Side-chain changes in a nanobody against a CerR family protein

The target, a CerR family C-terminal domain-containing protein from Cohaesibacter, or possibly one domain of it: MAQSRADTTKENLIRAAFFLFAERGFEATSTREIAQRAKTNIASINYHFGGKAGLRLACAETIVARLDRLRGHPEAISLPPSLDAPQTRFEASMLRQAIIVLSIEEADTIMRFMIREAHAKGAVFEHIYAHFFNPTFLLFYQLFLEATGREDDDADREELKVAIFSLISILAYFRIGEPVILKHQNWPAYGPEQTGIILRVMQGNIRSIIDNYRRKT

The starting binder, a nanobody: EVKLVESGGGLVQPGGSLRLSCAASGRNFFPIVMGWYRQTPGKQRDLVAGILSDGRADYGDSVKGRFTISRDNTKNTVYLQMNSLKPEDTAVYYCAALILSLLSFVLYQYWGQGTQVTVSS

The predicted pose of the binder on its target:
């Protein structure tokens, strides 16, 4: 791998800061701790990022870029004829998002970081909202309208959006509440077997919400 | 890799019955939709029946009421019970699935090799 020493230093700092910010929060994390974990000179944080705040934003930018790569382009999914129904596209997209949240190690740390930034309500949260939360929600909202045959109607739109959040909230809790769930289920982790069980239940919930909101003709 | 293996086709008289099976084998996958399609000479593949992992089913208009799709979750197998068979049901029947890889997070479409069903006197 041919990579400059400056690029490796930036990546090490971002990785270290991301972990510490997710675990302890921005205020409780010192630049000394970040530099020590990254095994770099403490002056590198100011040099590369202009300080701890610039590094915080760099973490958010890195996370958004990584999540965008993982999401890909759901609209380009090739489906068998007659199985390419709007409800199948919504189900497939939501279940794919579910497996991403449940399976990658970085998802747990990403979730904790994003929750802390949402509560801080600062410029970093606004960046994550504009570039990840909002576009992701709008994608699922559009797919849900297609799956249900609904329009973006002012009378119903607020409830339709809450229905989507009900699915997202359940999924988010599998990470937020992971220690509780693992203890109750006596599971060692979210491996493929455990994830398969969760996806089966999620698929049923998704189908039920589509049926509840399907426009009658 | 995931494989779909069909069985149960054959020759049957009008009014008779057949039961098709399709077993999905492999590791680290989640089937989203599995189902049966059929193709008659000179025509495109048509949906016969589809089933979700929770057992909800959908049918093509021409087979509704005569065919029943079911699923055995313990064997990753779907069945198509075909009753009151007509000469018009003569076709190659294909198992198909939309599958989510639990490792790559990619959605894949899989087809079986097909099994011939012939309804004639």
């Amino acid at each position: 791998m041919a990579q400059s020493r400056a690029d490796t230093t930036k990546e090490n700092l971002i990785r270290a800061a991301f972990f510490l910010f997710a675990e302890r929060g921005f205020e409780a994390t010192s630049t000394r701790e970040i530099a020590q974990r990254a095994k770099t000179n403490i002056a590198s944080i100011n040099y590369h990022f202009g300080g701890k705040a610039g590094l915080r934003l760099a973490c958010a930018e890195t996370i958004v870029a990584r999540l965008d790569r993982l999401r890909g382009h759901p609209e380009a999914i090739s489906l068998p004829p007659s199985l390419d129904a709007p409800q199948t596209r919504f189900e497939a997209s939501m279940l794919r998002q579910a497996i991403i949240v449940l399976s990658i190690e970085e998802a747990d740390t990403i979730m904790r970081f994003m929750i802390r930034e949402a509560h801080a309500k600062g410029a970093v949260f606004e960046h994550i909202y504009a570039h990840f939360f909002n576009p992701t929600f709008l994608l699922f909202y559009q797919l849900f309208l297609e799956a249900t045959g609904r329009e973006d109607d002012d009378a119903d739109r607020e409830e339709l959006k809450v229905a989507i959040f009900s699915l997202i909230s359940i999924l988010a809790y599998f990470r937020i509440g992971e220690p509780v769930i693992l203890k109750h289920q006596n599971w060692p982790a979210y491996g493929p077997e455990q994830t398969g069980i969760i996806l089966r239940v999620m698929q049923g919930n998704i189908r039920s919400i589509i049926d509840n909101y399907r426009r009658k003709t | 890799e995931v494989k779909l293996v069909e069985s149960g086709g054959g020759l049957v008289q009008p009014g008779g019955s057949l039961r098709l099976s399709c077993a999905a084998s492999g590791r680290n996958f989640f089937p989203i939709v599995m189902g049966w399609y059929r193709q008659t000479p000179g025509k495109q593949r048509d949906l016969v029946a589809g089933i979700l992992s929770d057992g909800r089913a959908d049918y093509g208009d021409s087979v509704k009421g005569r065919f029943t799709i079911s699923r055995d979750n313990t064997k990753n197998t779907v069945y198509l019970q075909m009753n009151s068979l007509k000469p018009e049901d003569t076709a190659v029947y294909y198992c198909a699935a939309l599958i989510l890889s639990l490792l790559s997070f990619v959605l894949y479409q899989y087809w079986g090799q097909g099994t011939q069903v012939t309804v004639s006197s």

The site is mostly helical. One target helix presents Ala92, Leu95, Arg96, Ile99 and Ile100, mainly to the binder's CDR3, which also reaches the target loop from Ile77 to Pro80. Another helical stretch presents Leu199, Arg200, Gln203, Arg207 and Asp211 to CDR1 and CDR2. Residues are numbered sequentially along each chain, without an antibody numbering scheme.

All structures and outcomes here are computed predictions, and none comes from an experiment. Each step makes one or two changes to the incumbent, the best design so far, and is judged against it.

1. Q: What happens with Q109V, which puts a small hydrophobic side chain late in CDR3?

A: The variant ranks higher and becomes the incumbent. Binder residue 109 rests against target Pro80 as either glutamine or valine. Valine may suit the nonpolar proline ring, but the unchanged contact does not explain the gain.

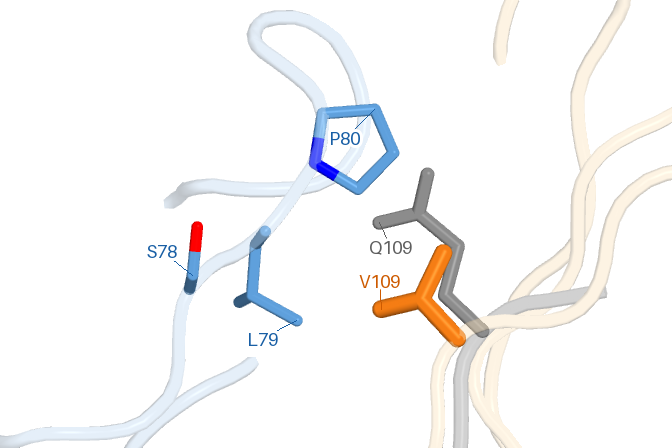
Q109V beside target Ser78, Leu79 and Pro80, with the old side chain gray, the new one orange and target residues blue. In every panel, a dashed line is a polar contact in that particular model; some don't hold up in repeat predictions, and the text doesn't count them.

2. Q: How does L52Q in CDR2 fare together with L107V in CDR3?

A: Computed binding stays about level, and the incumbent stands. Binder Leu52 only grazes target Arg207, and Gln52 is similarly peripheral, brushing Glu91, Gln203 and Arg207. The shorter Val107 keeps target Ile77 but gives up Ala92 and Arg96. Either both changes matter little or they offset each other.

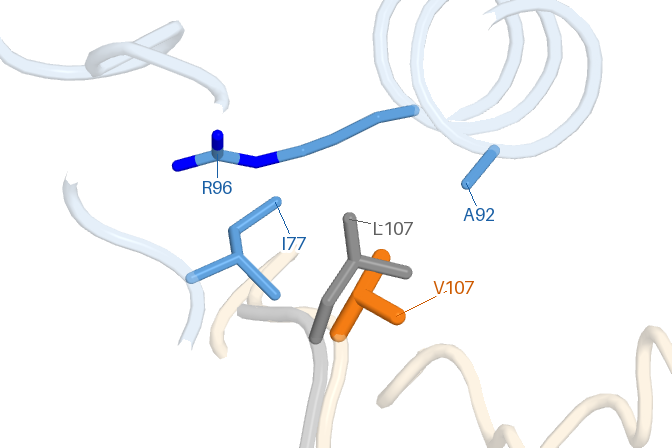
L107V with target Ile77, Ala92 and Arg96.

3. Q: What if L100F and L107I exchange two CDR3 leucines for other hydrophobic residues?

A: The design ranks far lower and is set aside. In the incumbent, Leu100 lies against target Leu95, Arg96 and Ile99, and Leu107 against Ile77, Ala92 and Arg96. The variant cannot be placed reliably on the target. A phenyl ring may be too bulky against the helix, though isoleucine's different branching could also contribute.

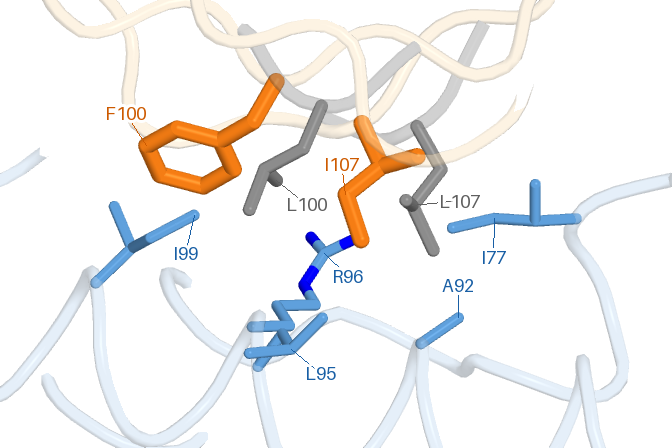
L100F and L107I with target Ile77, Ala92, Leu95, Arg96 and Ile99.

4. Q: What comes of G50Q in CDR2 with Y108T in CDR3?

A: Computed binding goes up, and both changes carry forward. Binder Gly50 has no lasting contact, whereas Gln50 just reaches target Ser82 and Leu83. Residue 108 has no steady partner before or after, and binder Phe30 loses its contact with target Gln203. Glutamine may fill a little space at the rim, but these contacts are a thin explanation.

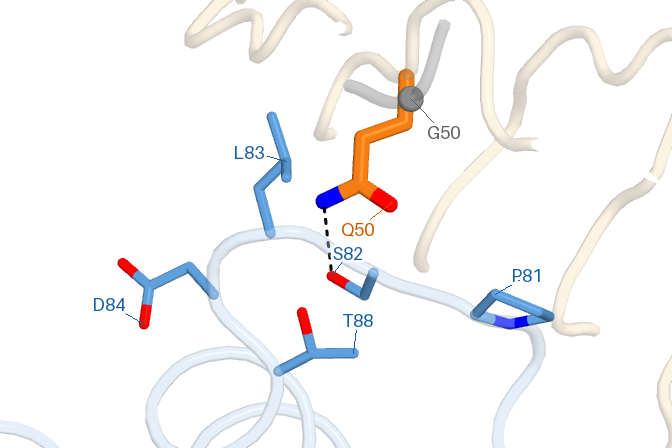
G50Q near target Pro81, Ser82, Leu83, Asp84 and Thr88.

5. Q: Where do I32T in CDR1 and R56Q in CDR2 leave the design?

A: They are expected to hurt badly, and neither is kept. Binder Ile32 covers target Ala92 and Leu95, while Arg56 lies along target Arg207 despite their shared positive charge. No dependable complex emerges for the variant. Any relief from charge repulsion seems outweighed by the loss of isoleucine's hydrophobic surface, arginine's reach, or both.

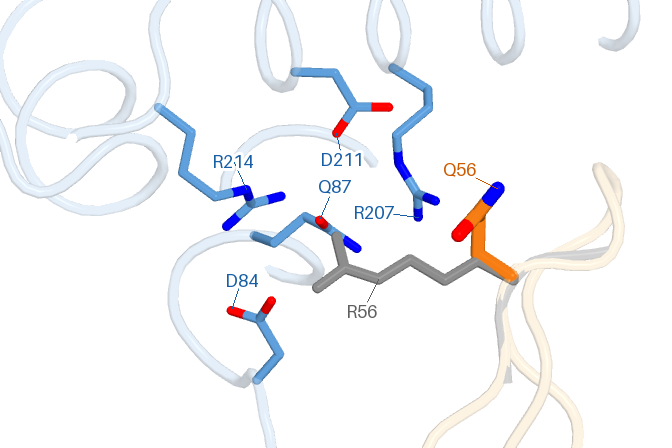
R56Q, overlaid on the earlier design's pose, with target Asp84, Gln87, Arg207, Asp211 and Arg214.

6. Q: What do L102Y and L107V do together in CDR3?

A: This pair ranks higher and gives the new incumbent. Binder Leu102 touches target Ile99 and Pro192; tyrosine keeps both and extends to Thr195 and Leu199. Val107 again retains target Ile77 while losing Ala92 and Arg96, but its backbone now hydrogen-bonds to the backbones of Ala76 and Ser78. Binder Leu98 also gains target Leu83. Both the ring bridging two helices and the backbone pairing are plausible contributors.

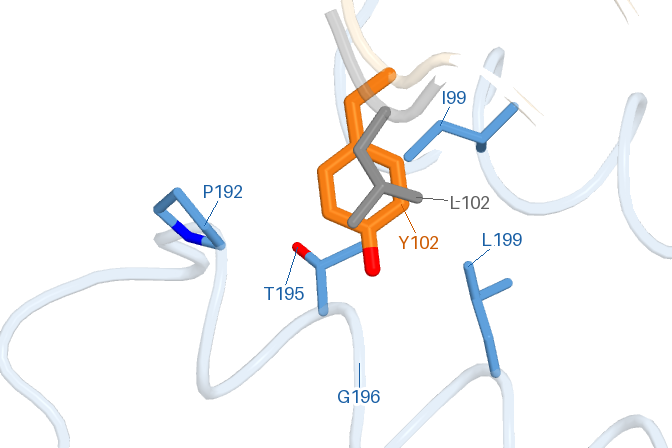
L102Y among target Ile99, Pro192, Thr195, Gly196 and Leu199.

7. Q: How does CDR3 take two amide side chains, L98Q and Y102N?

A: Computed binding drops sharply, so the incumbent stays. Binder residue 98 leaves target Leu79 and Leu83 for Pro80. Asn102 keeps target Ile99 and hydrogen-bonds to Ser103, but loses Pro192, Thr195 and Leu199. The nanobody shifts, making some new contacts while its Ile32 loses target Leu95 and a backbone hydrogen bond to Gln203. Amides probably cover these hydrophobic patches poorly, although their separate costs are unknown.

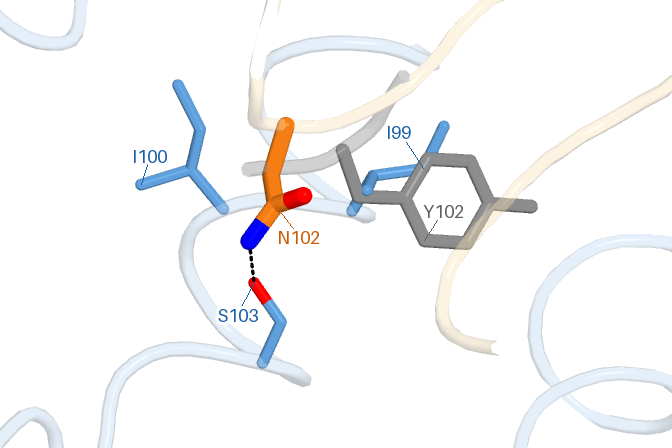
Y102N, with the old binder overlaid on the new pose, beside target Ile99, Ile100 and Ser103.

8. Q: What is the effect of Y102F, which removes only a hydroxyl?

A: The ranking hardly moves, and Tyr102 is retained. Phenylalanine meets the same target residues: Ile99, Pro192, Thr195 and Leu199. This single change suggests that the ring does the work and the hydroxyl is dispensable.

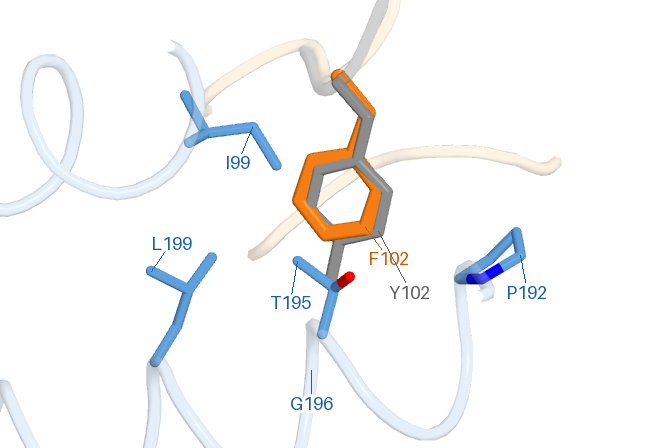
Y102F with target Ile99, Pro192, Thr195, Gly196 and Leu199.

9. Q: And T108Y, which restores the starting tyrosine?

A: It ranks about the same, so Thr108 remains. Tyrosine leans on target Ser78, which threonine only skims, while binder Leu98 loses target Leu83. Position 108 appears tolerant, which points to Gln50 as the likelier source of the gain in step 4.

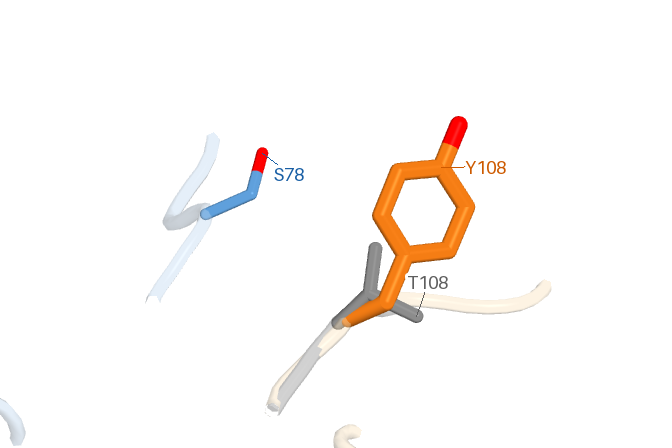
T108Y next to target Ser78.

10. Q: What follows from R56Y in CDR2 with V107T in CDR3?

A: The variant ranks lower and is dropped. In this incumbent, Arg56 lies along target Arg207, hydrogen-bonds to Ser208 and forms a salt bridge with Asp211; tyrosine keeps only the Arg207 contact. Thr107, valine's size but more polar, loses target Ile77 and the backbone pairing with Ala76 and Ser78. Elsewhere, binder Asp54 gains target Gly204 and binder Leu98 loses target Leu83. Either change could account for the decline.

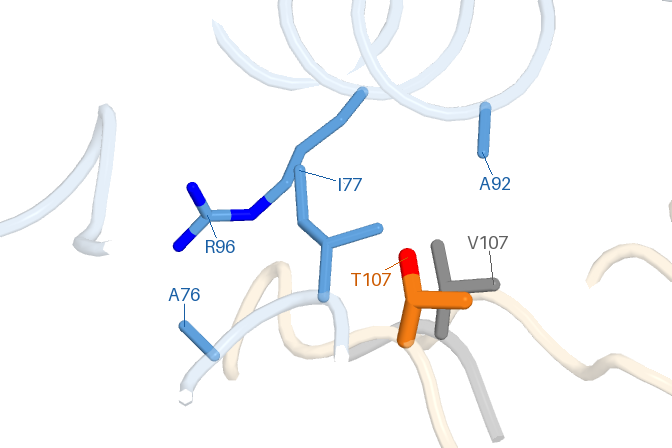
V107T with target Ala76, Ile77, Ala92 and Arg96.

11. Q: How do L52G in CDR2 and V109Q in CDR3 fare?

A: Together they are expected to help, and both enter the incumbent. Binder Leu52 now presses on target Gln203 and Arg207, which glycine scarcely reaches. With the changes, binder Asp54 gains target Gly204 and a salt bridge to Arg207, and binder Ile32 gains target Glu91. Removing the leucine may let CDR2 settle closer. Residue 109 stays on target Pro80, and since this undoes step 1, valine there is evidently not essential.

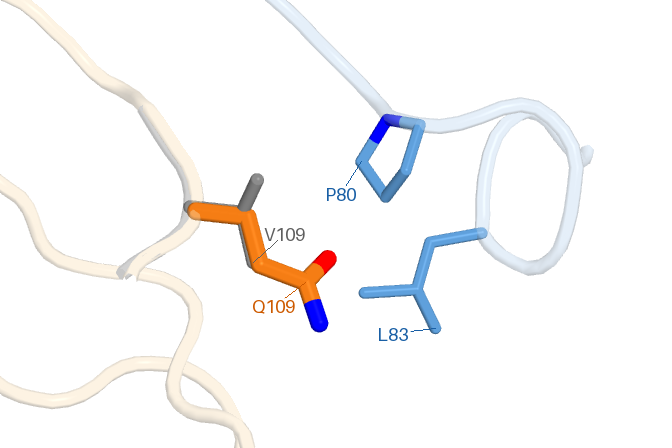
V109Q beside target Pro80 and Leu83.

12. Q: What about S53H in CDR2 with F105E in CDR3?

A: Computed binding goes down steeply, and the pair is discarded. Binder Ser53 touches target Arg200 and hydrogen-bonds to Gln203 through both backbone and side chain. Phe105 nestles among target Leu70, Ile99, Ile100 and Ile104, with a backbone hydrogen bond to Arg96. The variant has no trustworthy placement. Histidine may crowd a tight polar site, and glutamate would bring charge into a hydrophobic one; either could be responsible.

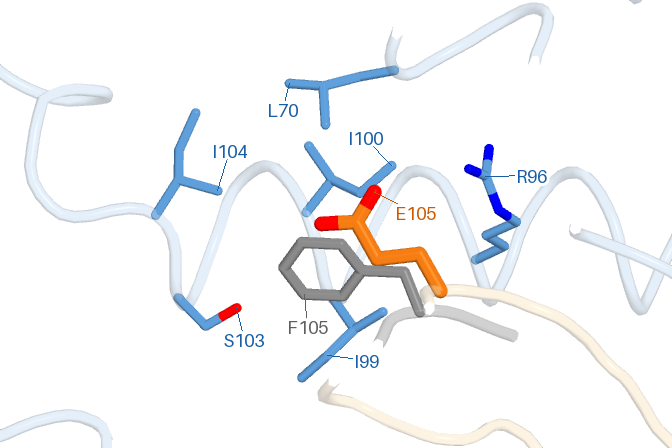
F105E, overlaid on the earlier design's pose, with target Leu70, Arg96, Ile99, Ile100, Ser103 and Ile104.

13. Q: What does L100D, an acid in CDR3, do by itself?

A: It ranks lower, and Leu100 stays. Aspartate forms a salt bridge with target Arg96 and still touches Ile99, but loses Leu95. Binder Tyr102 also loses target Pro192 and Leu199, and binder Phe30 loses target Arg200. The salt bridge apparently cannot repay the lost packing and the cost of stripping water from a carboxylate.

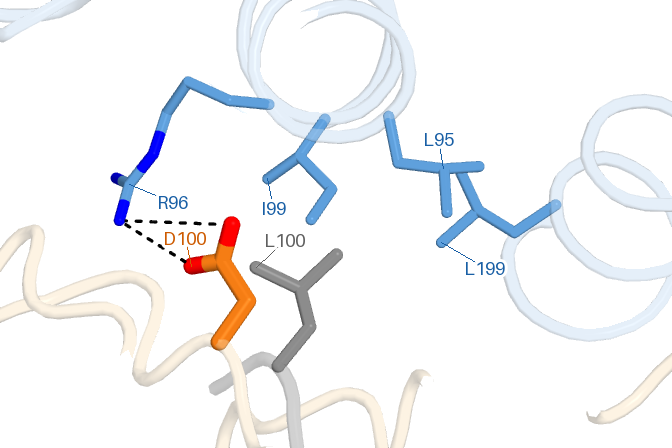
L100D with target Leu95, Arg96, Ile99 and Leu199.

14. Q: Where does the design land with G52L in CDR2 and V107D in CDR3?

A: It ranks far below the incumbent, which is kept. Binder Val107 sits on target Ile77 and Gly52 brushes Gln203 and Arg207, but neither replacement holds a steady contact. The nanobody moves: its Asn28 reaches target Ser103, while its Ile32 loses Ala92, Leu95 and Gln203. Earlier incumbents accommodate Leu52, so a charge beside Ile77 is the stronger suspect, though it is not tested alone.

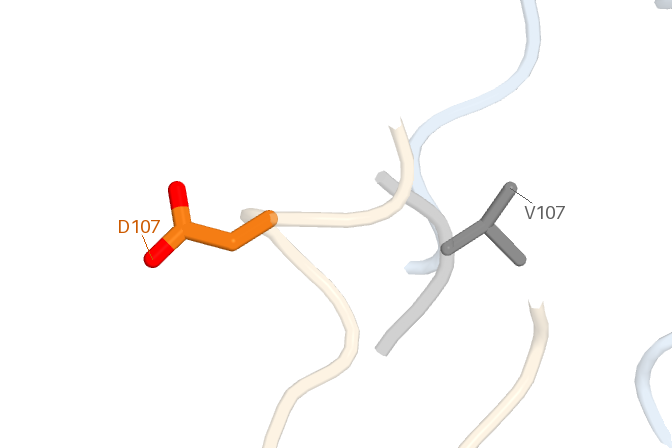
V107D, with the old binder overlaid on the new pose.

15. Q: What results from V33I in CDR1 with L103D in CDR3?

A: Computed binding rises, and both changes are adopted. Binder Val33 lightly touches target Glu91 and Arg207, and the larger isoleucine also brushes Leu83 and Thr88. Binder residue 103 has no steady target contact in either form. Isoleucine may fill a small gap and aspartate may suit an exposed position, but the contacts do not settle which matters.

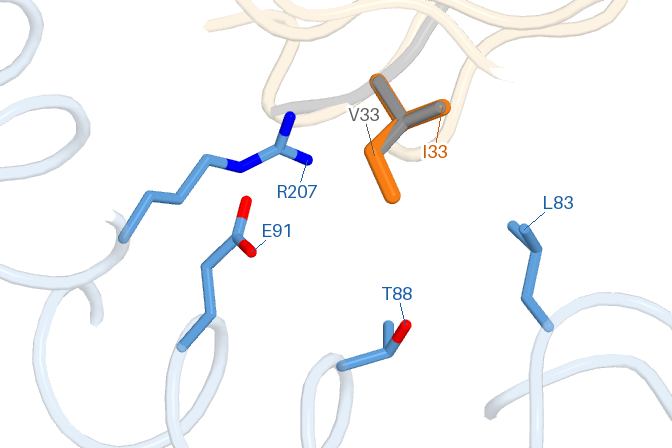
V33I among target Leu83, Thr88, Glu91 and Arg207.

The design from step 15 is the best overall, ranking far higher than the start, with a confidently predicted interface. It carries V33I, G50Q, L52G, L102Y, L103D, L107V and Y108T.

Its sequence: EVKLVESGGGLVQPGGSLRLSCAASGRNFFPIIMGWYRQTPGKQRDLVAQIGSDGRADYGDSVKGRFTISRDNTKNTVYLQMNSLKPEDTAVYYCAALILSYDSFVVTQYWGQGTQVTVSS

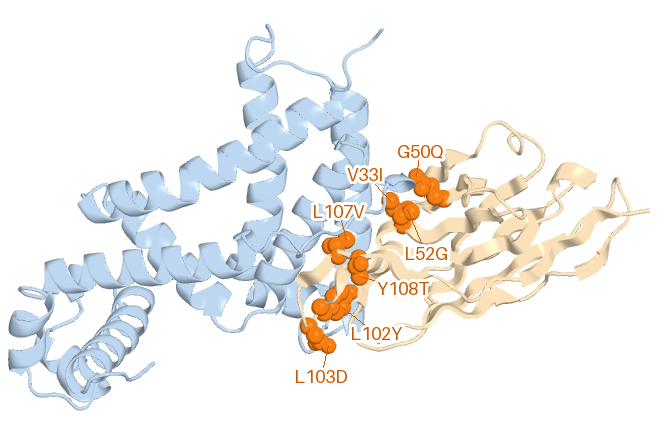
The final complex, with the target pale blue, the binder pale orange and side chains that differ from the start as orange spheres.

What this target wants, according to the predictions, is a hydrophobic CDR3 beside a polar CDR2. In CDR3 they favor Leu98 on target Leu79 and Leu83, Leu100 on Leu95 and Ile99, and Phe105 in the patch around Ile100. Binder position 102 suits an aromatic ring, tyrosine or phenylalanine, spanning target Ile99 and Leu199. Val107 suits target Ile77, with its backbone paired to that loop. In CDR1, the favored design keeps Phe30 on target Leu199 and Arg200, and Ile32 on Ala92 and Leu95.

In CDR2, the predictions favor glycine at 52, a small hydrogen-bonding Ser53 at target Gln203, and complementary charges, with Asp54 facing target Arg207 and Arg56 facing target Asp211. Binder positions 108 and 109 allow more freedom. Aspartate at 100 is disfavored even with a salt bridge available. On the less certain evidence of paired changes, so are extra bulk at binder positions 53 and 100 and polar or charged replacements for the hydrophobic side chains at 32, 98, 102, 105 and 107.